User: The target is a TetR/AcrR family transcriptional regulator from Alphaproteobacteria.

Target sequence: MNVHSTCMPPTIVPPQGQPKRGVETRMSIAPQHEPCTRERVVEAARQLFASRGFHQTAMSDLAETAGVSVGAIYRLFKGKAEIIQFIVESDSQLRISEIQTLADQVRSRSLPIRAALTQMMVLSLSEKNEALSFEILAEAHRNDAVACTITDMCRHFRGAFRCLAEAVNPQLTALQLDAAEELLLACAFGLGHRNLSAPRLGIADTTESAAQMIYAALNLQVSDPPTAGA

Starting nanobody, numbered sequentially along the chain: QVQLQESGGGSVQPGGSLTLSCAASGYTFSRYGMGWFRQAPGKENEGVAAITSSGLITTYADSVKGRFTISRDNAKDTVYLRMNSLKPEDTAIYYCASGPVFDLRDPRADYWGQGTQVTVSS

Predicted structure:
């Protein structure tokens, strides 16, 4: 998915300048565009699959919520499963790119390691997609095409996490990098699905604490003590 | 044993067209994104186009946007690169790769083909 980021910075304040109140600068955030049919269908699917469930949502429900005809949906997607595949691929593509950028920034020393790990944890927290994620994962167990899409995206997540771990500690061995992939994937998944667990910590404390623990784990040098009585 | 076999390369005049194919075998093709990379003489490997495992999302290098089209047929385990409006700058060995998804700046892939030569000369 090509995310044309209409997600503009909320306010751009020129350095030293006195911005006019209410004036959005320039920088020019690209103008907001009207959602195309695909975007409207995908947004309707995010809402309805999360709130009603994948199997309980008919194509006509999607059409009504998206404000398009059922035929318009079928011109874009062969069925509900392809909408899920598109959601998984597009959301993953954005997140993988963000993780790879963090790895590059650590490697170039333009971002401190602790800040990069904190930001990676922030990216892992989700405000709206936990219920959708559970619906998608459940469907993957019953639909090989969805499972294939998830497997492909996970392969790329593992690669991005490996790049980040290697940037954090270039001395990690291949076996340690394999373990780091598992650790980072588990942390990202767990934090992204934590809401029903009644978490005790707010987002900021959670992401900072997790980043600290991950940093320690990636730099851990552990040797067993010698066997006593030898 | 995983194999990626490119075909369809050759020589063409500027402005001409070629379609490359890459047949895959020995693994579950539908579980992998695919990409095309190229290496011109004396240049580093450059990502050209990528396509997700479902075929729903494609990505192109700026230098080829509007001229090249990547597609896949998961029933035939084959990925294609249709190249139109070819320029001398497109002259390179083109490689099919399995594993790339969308970041053409990252040339890492699980499997690579042996390459096929494309030459664009007047």
């Amino acid at each position: 998915m090509n995310v044309h980021s209409t997600c503009m910075p909320p306010t751009i304040v020129p350095p030293q300048g006195q911005p006019k109140r209410g004036v959005e600068t320039r920088m020019s955030i690209a103008p907001q565009h009207e959602p195309c049919t695909r975007e409207r269908v995908v947004e309707a699917a995010r809402q309805l699959f999360a709130s009603r469930g994948f199997h309980q949502t008919a194509m006509s429900d999607l059409a009504e919520t998206a404000g398009v005809s059922v035929g318009a949906i079928y011109r874009l997607f062969k069925g509900k499963a392809e909408i899920i595949q598109f959601i998984v691929e597009s959301d993953s593509q954005l997140r993988i790119s963000e993780i790879q950028t963090l790895a590059d920034q650590v490697r170039s020393r333009s971002l401190p390691i602790r800040a990069a790990l904190t930001q990676m944890m922030v990216l892992s927290l989700s405000e709206k997609n936990e219920a959708l994620s559970f619906e998608i994962l459940a469907e993957a167990h019953r639909n090989d095409a969805v499972a294939c899409t998830i497997t492909d995206m996970c392969r790329h997540f593992r690669g991005a996490f490996r790049c980040l771990a290697e940037a954090v500690n270039p001395q990690l061995t291949a076996l340690q990098l394999d373990a780091a992939e598992e650790l980072l994937l588990a942390c990202a998944f767990g934090l992204g699905h934590r809401n029903l667990s009644a978490p005790r910590l707010g987002i900021a404390d959670t992401t900072e604490s997790a980043a600290q623990m991950i940093y320690a784990a990636l730099n851990l040098q552990v040797s067993d003590p010698p066997t006593a009585g030898a | 044993q995983v194999q990626l076999q490119e075909s369809g390369g050759g020589s063409v005049q500027p402005g001409g067209s070629l379609t490359l194919s890459c047949a895959a075998s020995g693994y579950t093709f539908s579980r992998y994104g695919m990409g095309w990379f190229r290496q011109a003489p004396g240049k580093e490997n450059e990502g050209v186009a990528a396509i997700t495992s479902s075929g729903l999302i494609t990505t192109y290098a700026d230098s080829v946007k509007g001229r090249f089209t990547i597609s896949r047929d998961n029933a035939k385990d084959t990925v294609y690169l249709r190249m139109n409006s070819l320029k001398p700058e497109d002259t390179a060995i083109y490689y099919c790769a399995s594993g790339p998804v969308f970041d053409l700046r990252d040339p890492r892939a699980d499997y690579w083909g042996q390459g096929t030569q494309v030459t664009v000369s007047s």

Model: All structures and binding outcomes here are computed, not measured.

User: The first trial changes the nanobody's tyrosine 32 to arginine and phenylalanine 102 to glycine. Tyr32 rests on the target's Arg155, and Phe102 on its Gln93, Ile96 and Met153. Is this variant predicted to bind more weakly or more strongly?

Model: More weakly, most likely. Arg32 sits near the like-charged target Arg155, Gly102 only grazes target Gln93, and the nanobody shifts, losing hydrogen bonds to target Asp152. Repulsion and lost packing could both contribute.

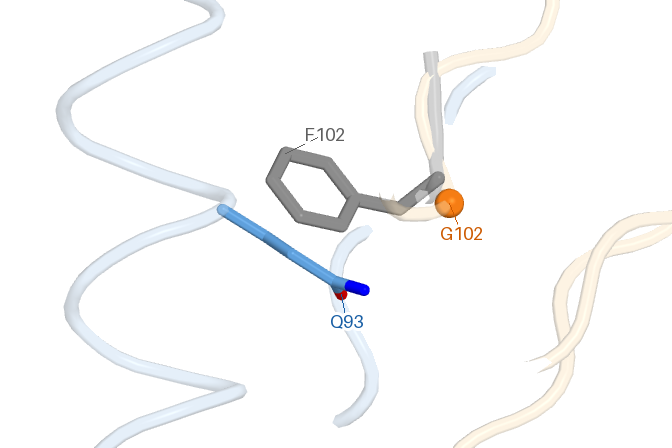
Phenylalanine 102 to glycine near target Gln93, with the old side chain gray, the new residue orange and the target blue. Each close-up shows one of several predicted models, with close polar atoms joined by dashes; some don't hold up in repeat predictions, and the text doesn't count them.

User: Predict the consequence of arginine 31 to glutamine, glycine 99 to aspartate and arginine 108 to alanine. Arg31 packs against the target's Cys148 and makes a backbone hydrogen bond with its Arg155. Gly99 brushes target His156, and Arg108 target Gly159 and Cys163.

Model: Predicted engagement is far weaker than for the starting design. No reliable pose emerges. All three replacements make the nanobody more negative, which may suit this acid-rich surface poorly.

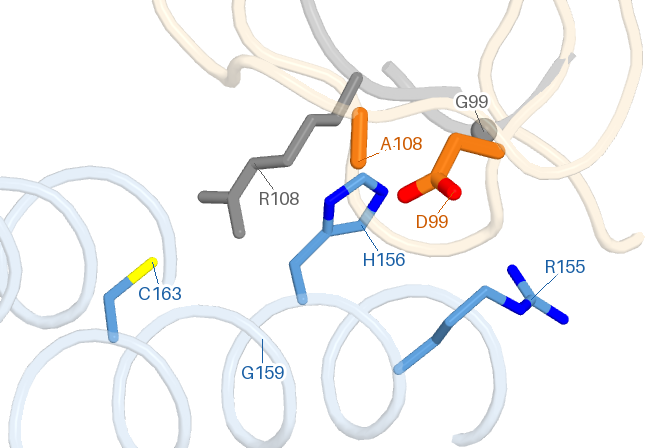
Arginine 108 to alanine and glycine 99 to aspartate, overlaid near target Arg155, His156, Gly159 and Cys163.

User: Do serine 54 to alanine and phenylalanine 102 to methionine damage predicted binding? Ser54 touches the target's Gln85 and hydrogen-bonds to its Glu89; Phe102 lies against its Gln93, Ile96 and Met153.

Model: They do; predicted binding suffers badly, and the nanobody cannot be placed with confidence. Alanine lacks the hydroxyl that bonds to target Glu89, a plausible cause, though methionine may share the blame.

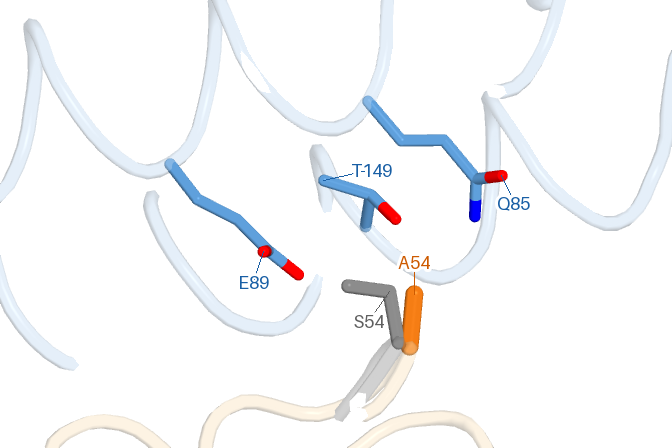
Serine 54 to alanine, overlaid near target Gln85, Glu89 and Thr149.

User: Do threonine 59 to aspartate and phenylalanine 102 to arginine improve recognition? Thr59 has no consistent target contact, while Phe102 covers the target's Gln93, Ile96 and Met153.

Model: No, predicted recognition worsens. Asp59 finds no steady partner either, and in a shifted pose Arg102 lies against target Gly159 instead. A charged side chain may fit the old, partly hydrophobic patch poorly.

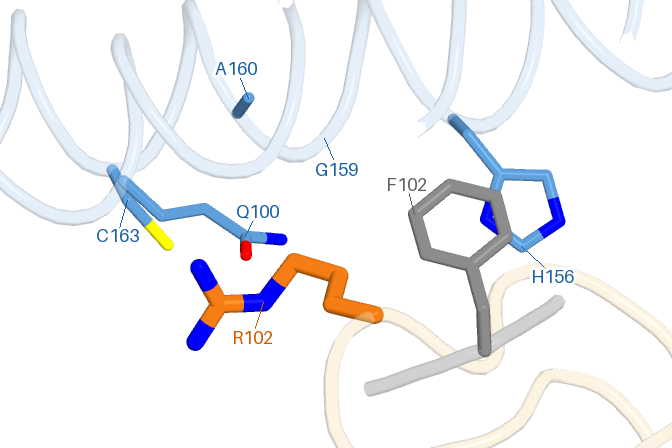
Phenylalanine 102 to arginine near target His156, Gly159 and Cys163.

User: Describe the change in predicted affinity from aspartate 110 to glycine. Asp110 makes only glancing contact with the target's Arg155.

Model: Predicted affinity falls. The pose moves, Gly110 grazes target Ile12, and the nanobody's Tyr32 gains a hydrogen bond to target Arg155. The contacts don't readily explain the decline; losing a negative charge near that arginine, or loosening the CDR3 loop, might.

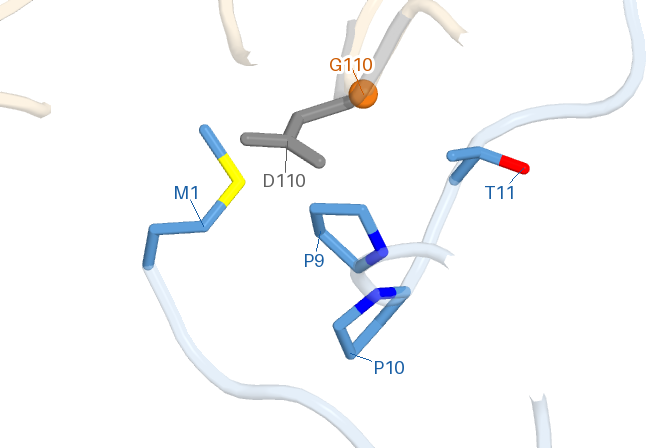
Aspartate 110 to glycine near target Pro9, Pro10 and Thr11.

User: With glycine 33 to arginine and leucine 56 to asparagine, is predicted binding weaker or stronger? Gly33 makes a backbone hydrogen bond to the target's Asp152, and Leu56 nestles against its Glu82, Gln85 and Phe86.

Model: Much weaker, most likely, with no dependable pose. Arginine may be too large for position 33, and asparagine gives up hydrophobic contact with target Phe86.

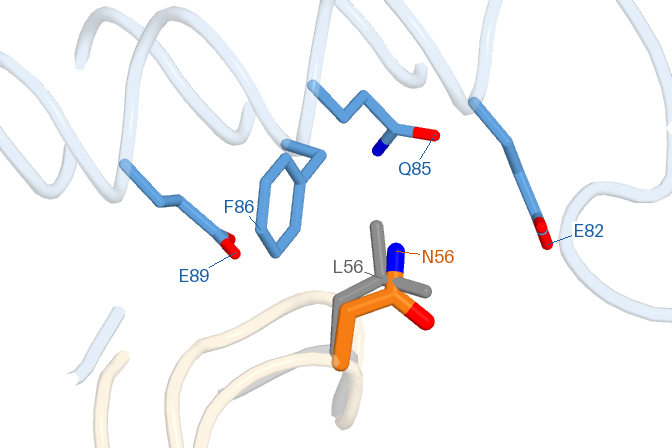
Leucine 56 to asparagine, overlaid near target Glu82, Gln85, Phe86 and Glu89.

User: Predict the consequence of serine 30 to threonine, serine 53 to tyrosine and proline 100 to leucine. Ser30 skims the target's Cys148, Ser53 hydrogen-bonds to its Asp152, and Pro100 lightly touches its His156.

Model: Far weaker engagement is expected. The complex has no trustworthy arrangement. Tyrosine may not fit where the small serine meets target Asp152, but the three effects cannot be separated.

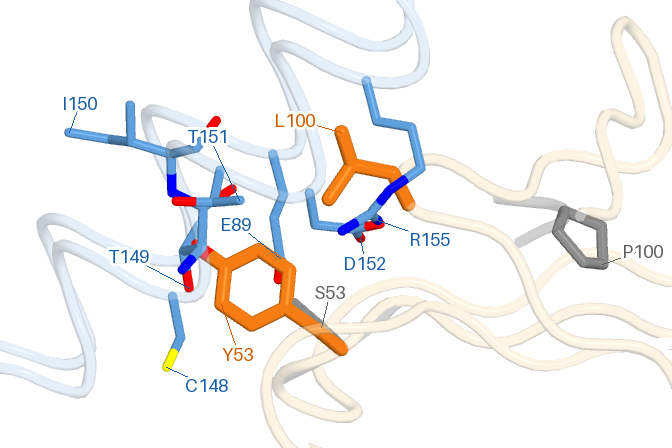
Serine 53 to tyrosine and proline 100 to leucine, overlaid near target Glu89, Cys148, Asp152 and Arg155.

User: Do tyrosine 32 to histidine, glycine 33 to alanine and glycine 99 to aspartate damage modelled binding? The original residues meet the target's Arg155, Asp152 and, faintly, His156, respectively.

Model: They do; predicted binding suffers severely, again without a credible pose. Asp99 appears in an earlier steep decline too, which makes it a suspect, though it is never tested alone.

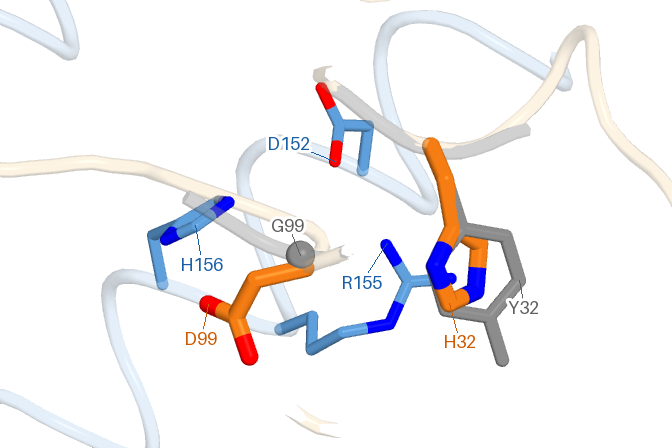
Glycine 99 to aspartate and tyrosine 32 to histidine, overlaid near target Asp152, Arg155 and His156.

User: Do serine 30 to tyrosine and isoleucine 57 to asparagine improve recognition? Ser30 just reaches the target's Cys148, and Ile57 sits against its Phe86, Glu89 and Ser90.

Model: No, predicted recognition worsens sharply. Tyr30 packs against target Cys148, while Asn57 still touches target Phe86 and hydrogen-bonds to its Glu89 and Ser90. However, the pose shifts, and the nanobody's Ser54 loses target Gln85 and its backbone bond to target Glu89. The new contacts apparently don't compensate.

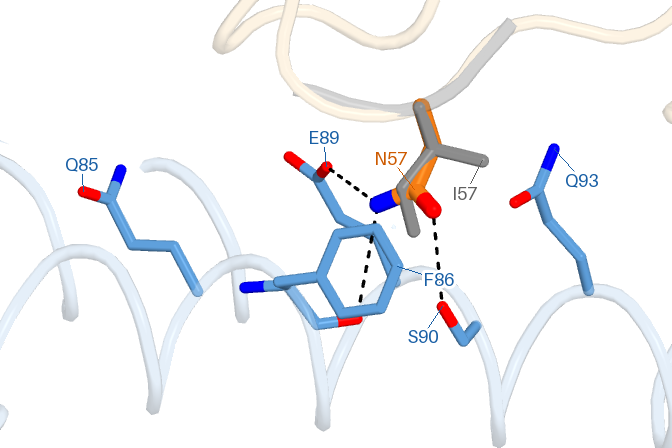
Isoleucine 57 to asparagine near target Phe86, Glu89 and Ser90.

User: How does predicted affinity change with tyrosine 32 to tryptophan and isoleucine 57 to histidine? Tyr32 leans on the target's Arg155, and Ile57 on its Phe86, Glu89 and Ser90.

Model: Predicted affinity falls, so the starting nanobody remains the best design so far. Both new residues keep those partners in a shifted pose, and His57 adds hydrogen bonds to target Glu89 and Ser90. The contacts don't explain the loss; perhaps burying a polar group at 57 costs more than its bonds return.

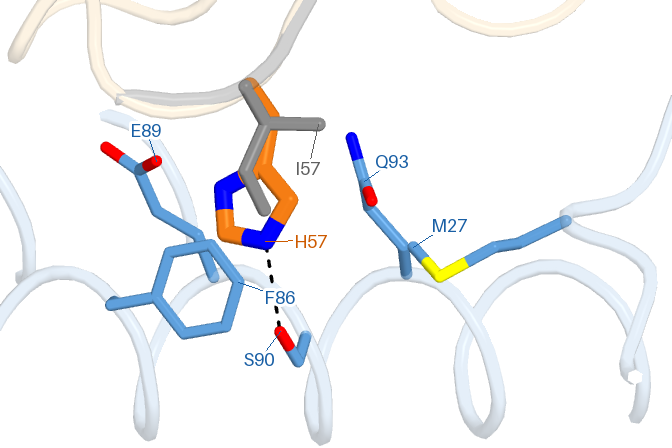
Isoleucine 57 to histidine near target Phe86, Glu89 and Ser90.

User: Is the variant with threonine 59 to arginine and proline 100 to serine predicted to bind more weakly or more strongly? Thr59 has no lasting target contact, and Pro100 only brushes the target's His156.

Model: More strongly, most likely, and both replacements carry forward. Ser100 hydrogen-bonds to the backbone of target Arg155 and packs against its His156; Arg59 grazes target Val23, Glu24 and Gln93. As the pose adjusts, the nanobody's Arg108 gains a salt bridge with target Glu166, though Phe102 leaves target Ile96. Serine can donate hydrogen bonds where proline cannot, which may help, but neither replacement is isolated.

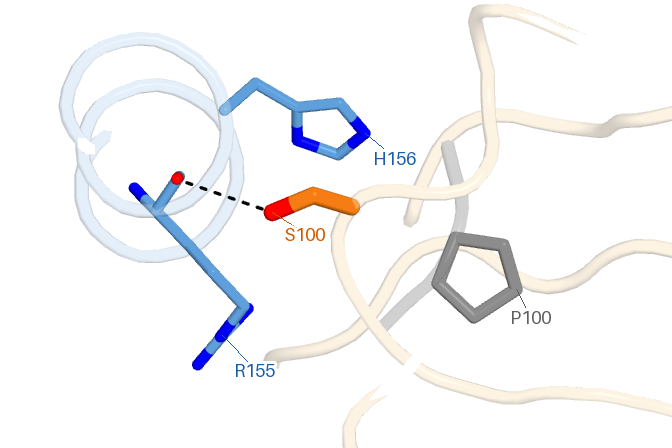
Proline 100 to serine near target Arg155 and His156.

User: On that design, predict the consequence of glycine 33 to serine, valine 101 to leucine and phenylalanine 102 to leucine. Gly33 and Val101 make backbone hydrogen bonds to the target's Asp152 and His156, respectively, and Phe102 rests on its Gln93.

Model: Predicted engagement is stronger, making this the best design so far. Ser33 adds a side-chain hydrogen bond to target Asp152, Leu101 keeps the backbone bond, and Leu102 packs between target Gln93 and His156. With the pose shifted, the nanobody's Arg59 hydrogen-bonds to target Gln93. A small hydroxyl beside the aspartate and a better-fitting hydrophobic residue at 102 could both help.

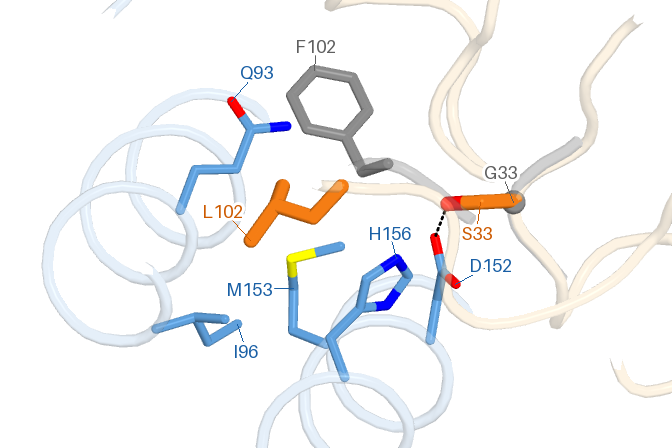
Phenylalanine 102 to leucine and glycine 33 to serine near target Gln93, Asp152 and His156.

User: Does changing leucine 101 to valine damage predicted binding? Leu101 has a backbone hydrogen bond to the target's His156.

Model: It doesn't; predicted binding improves, and valine is kept. The bond persists, and the nanobody's Leu102 gains its own backbone bond to target His156, although Ile57 moves off target Gln93. Valine's branched shape may set the loop better. The previous gain therefore seems to come from Ser33, Leu102 or both.

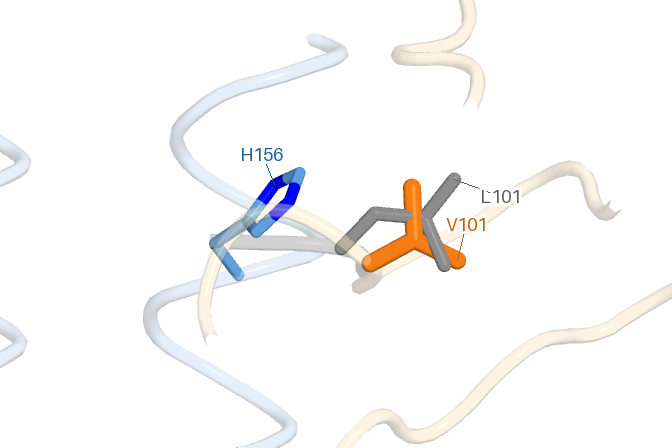
Leucine 101 to valine near target His156.

User: Does threonine 52 to tyrosine improve recognition? Thr52 packs against the target's Glu89 and hydrogen-bonds to it.

Model: No, predicted recognition is far worse than for the best design so far, and no convincing pose remains. This replacement acts alone. Tyrosine also has a hydroxyl, but its ring probably carries it too far out and crowds the interface.

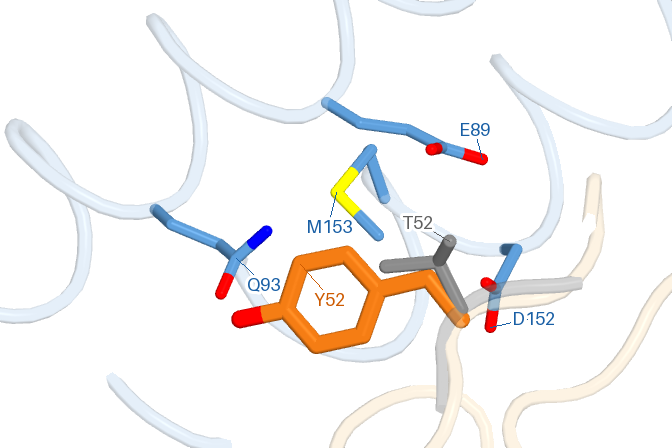
Threonine 52 to tyrosine, overlaid near target Glu89, Gln93, Asp152 and Met153.

User: Describe the change in predicted affinity from arginine 59 to leucine, arginine 108 to lysine and aspartate 110 to glutamate. Arg59 hydrogen-bonds to the target's Gln93. Arg108 pairs with its Glu166, close to its like-charged Arg162, and Asp110 forms a salt bridge with its Arg155.

Model: Predicted affinity falls. Glu110 keeps its salt bridge, but Leu59 instead touches target Ile12, and Lys108 target Cys163. The pose shifts, and the nanobody's Ser100 loses its bond to target Arg155. The lost polar contacts are a likely cause; keeping the charge at 108 does not preserve the pairing here.

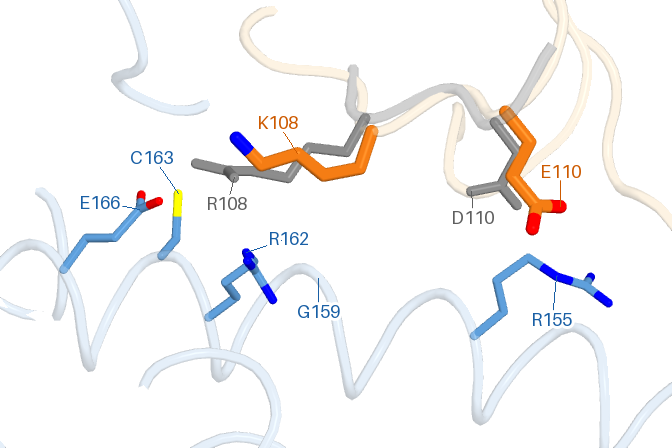
Arginine 108 to lysine and aspartate 110 to glutamate near target Arg155, Arg162, Cys163 and Glu166.

User: Do serine 54 to arginine, aspartate 106 to glutamate and aspartate 110 to proline make predicted binding weaker or stronger? Ser54 touches the target's Gln85 and bonds to its Glu89, Asp106 skims its Cys163, and Asp110 pairs with its Arg155.

Model: Much weaker, most likely, with no reliable placement. Arginine may crowd serine's spot despite the acidic neighbors, while proline removes a salt bridge and may distort the loop.

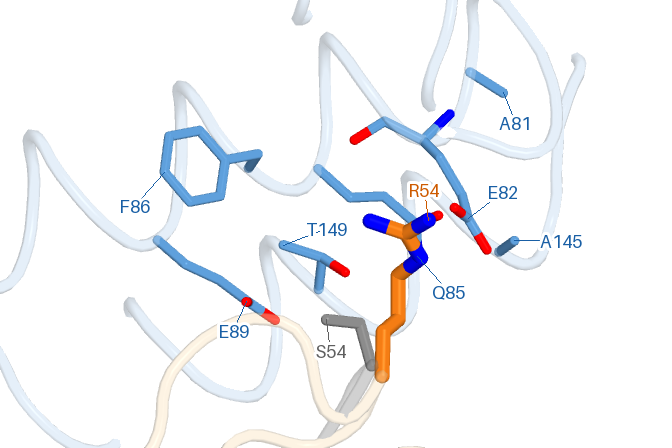
Serine 54 to arginine, overlaid near target Glu82, Gln85, Phe86 and Glu89.

User: Which design is best overall?

Model: The one carrying glycine 33 to serine, threonine 59 to arginine, proline 100 to serine and phenylalanine 102 to leucine, with Val101 restored. Its modelled interface is confident, and it is predicted to bind far better than the starting nanobody.

Its sequence is: QVQLQESGGGSVQPGGSLTLSCAASGYTFSRYSMGWFRQAPGKENEGVAAITSSGLITRYADSVKGRFTISRDNAKDTVYLRMNSLKPEDTAIYYCASGSVLDLRDPRADYWGQGTQVTVSS

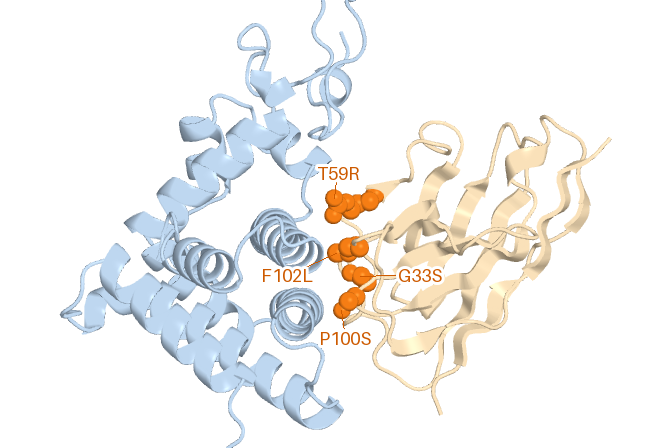
The final complex, with the target pale blue, the nanobody pale orange and the changed side chains as orange spheres.

User: What does this target want from a binder?

Model: The predictions favor small hydroxyl side chains facing the target's helical surface: the nanobody's Thr52 and Ser54 at target Glu89, Ser33 and Ser53 at target Asp152, and Ser100 at the backbone of target Arg155. They also favor hydrophobic packing, with the nanobody's Leu56 and Ile57 against target Phe86, Tyr32 against target Arg155, and Leu102 between target Gln93 and His156, supported by valine at 101.

Charged residues complete the modelled interface: the nanobody's Arg31, Arg108 and Asp110 pair with target Asp144, Glu166 and Arg155, respectively, and Arg59 hydrogen-bonds to target Gln93.

The clearest things to avoid, each tested alone, are tyrosine at the nanobody's position 52, glycine at 110 and leucine at 101. Combined replacements argue more tentatively against bulk at 33, 53 or 54, polar residues at 56 or 57, aspartate at 99, and glycine or arginine at 102.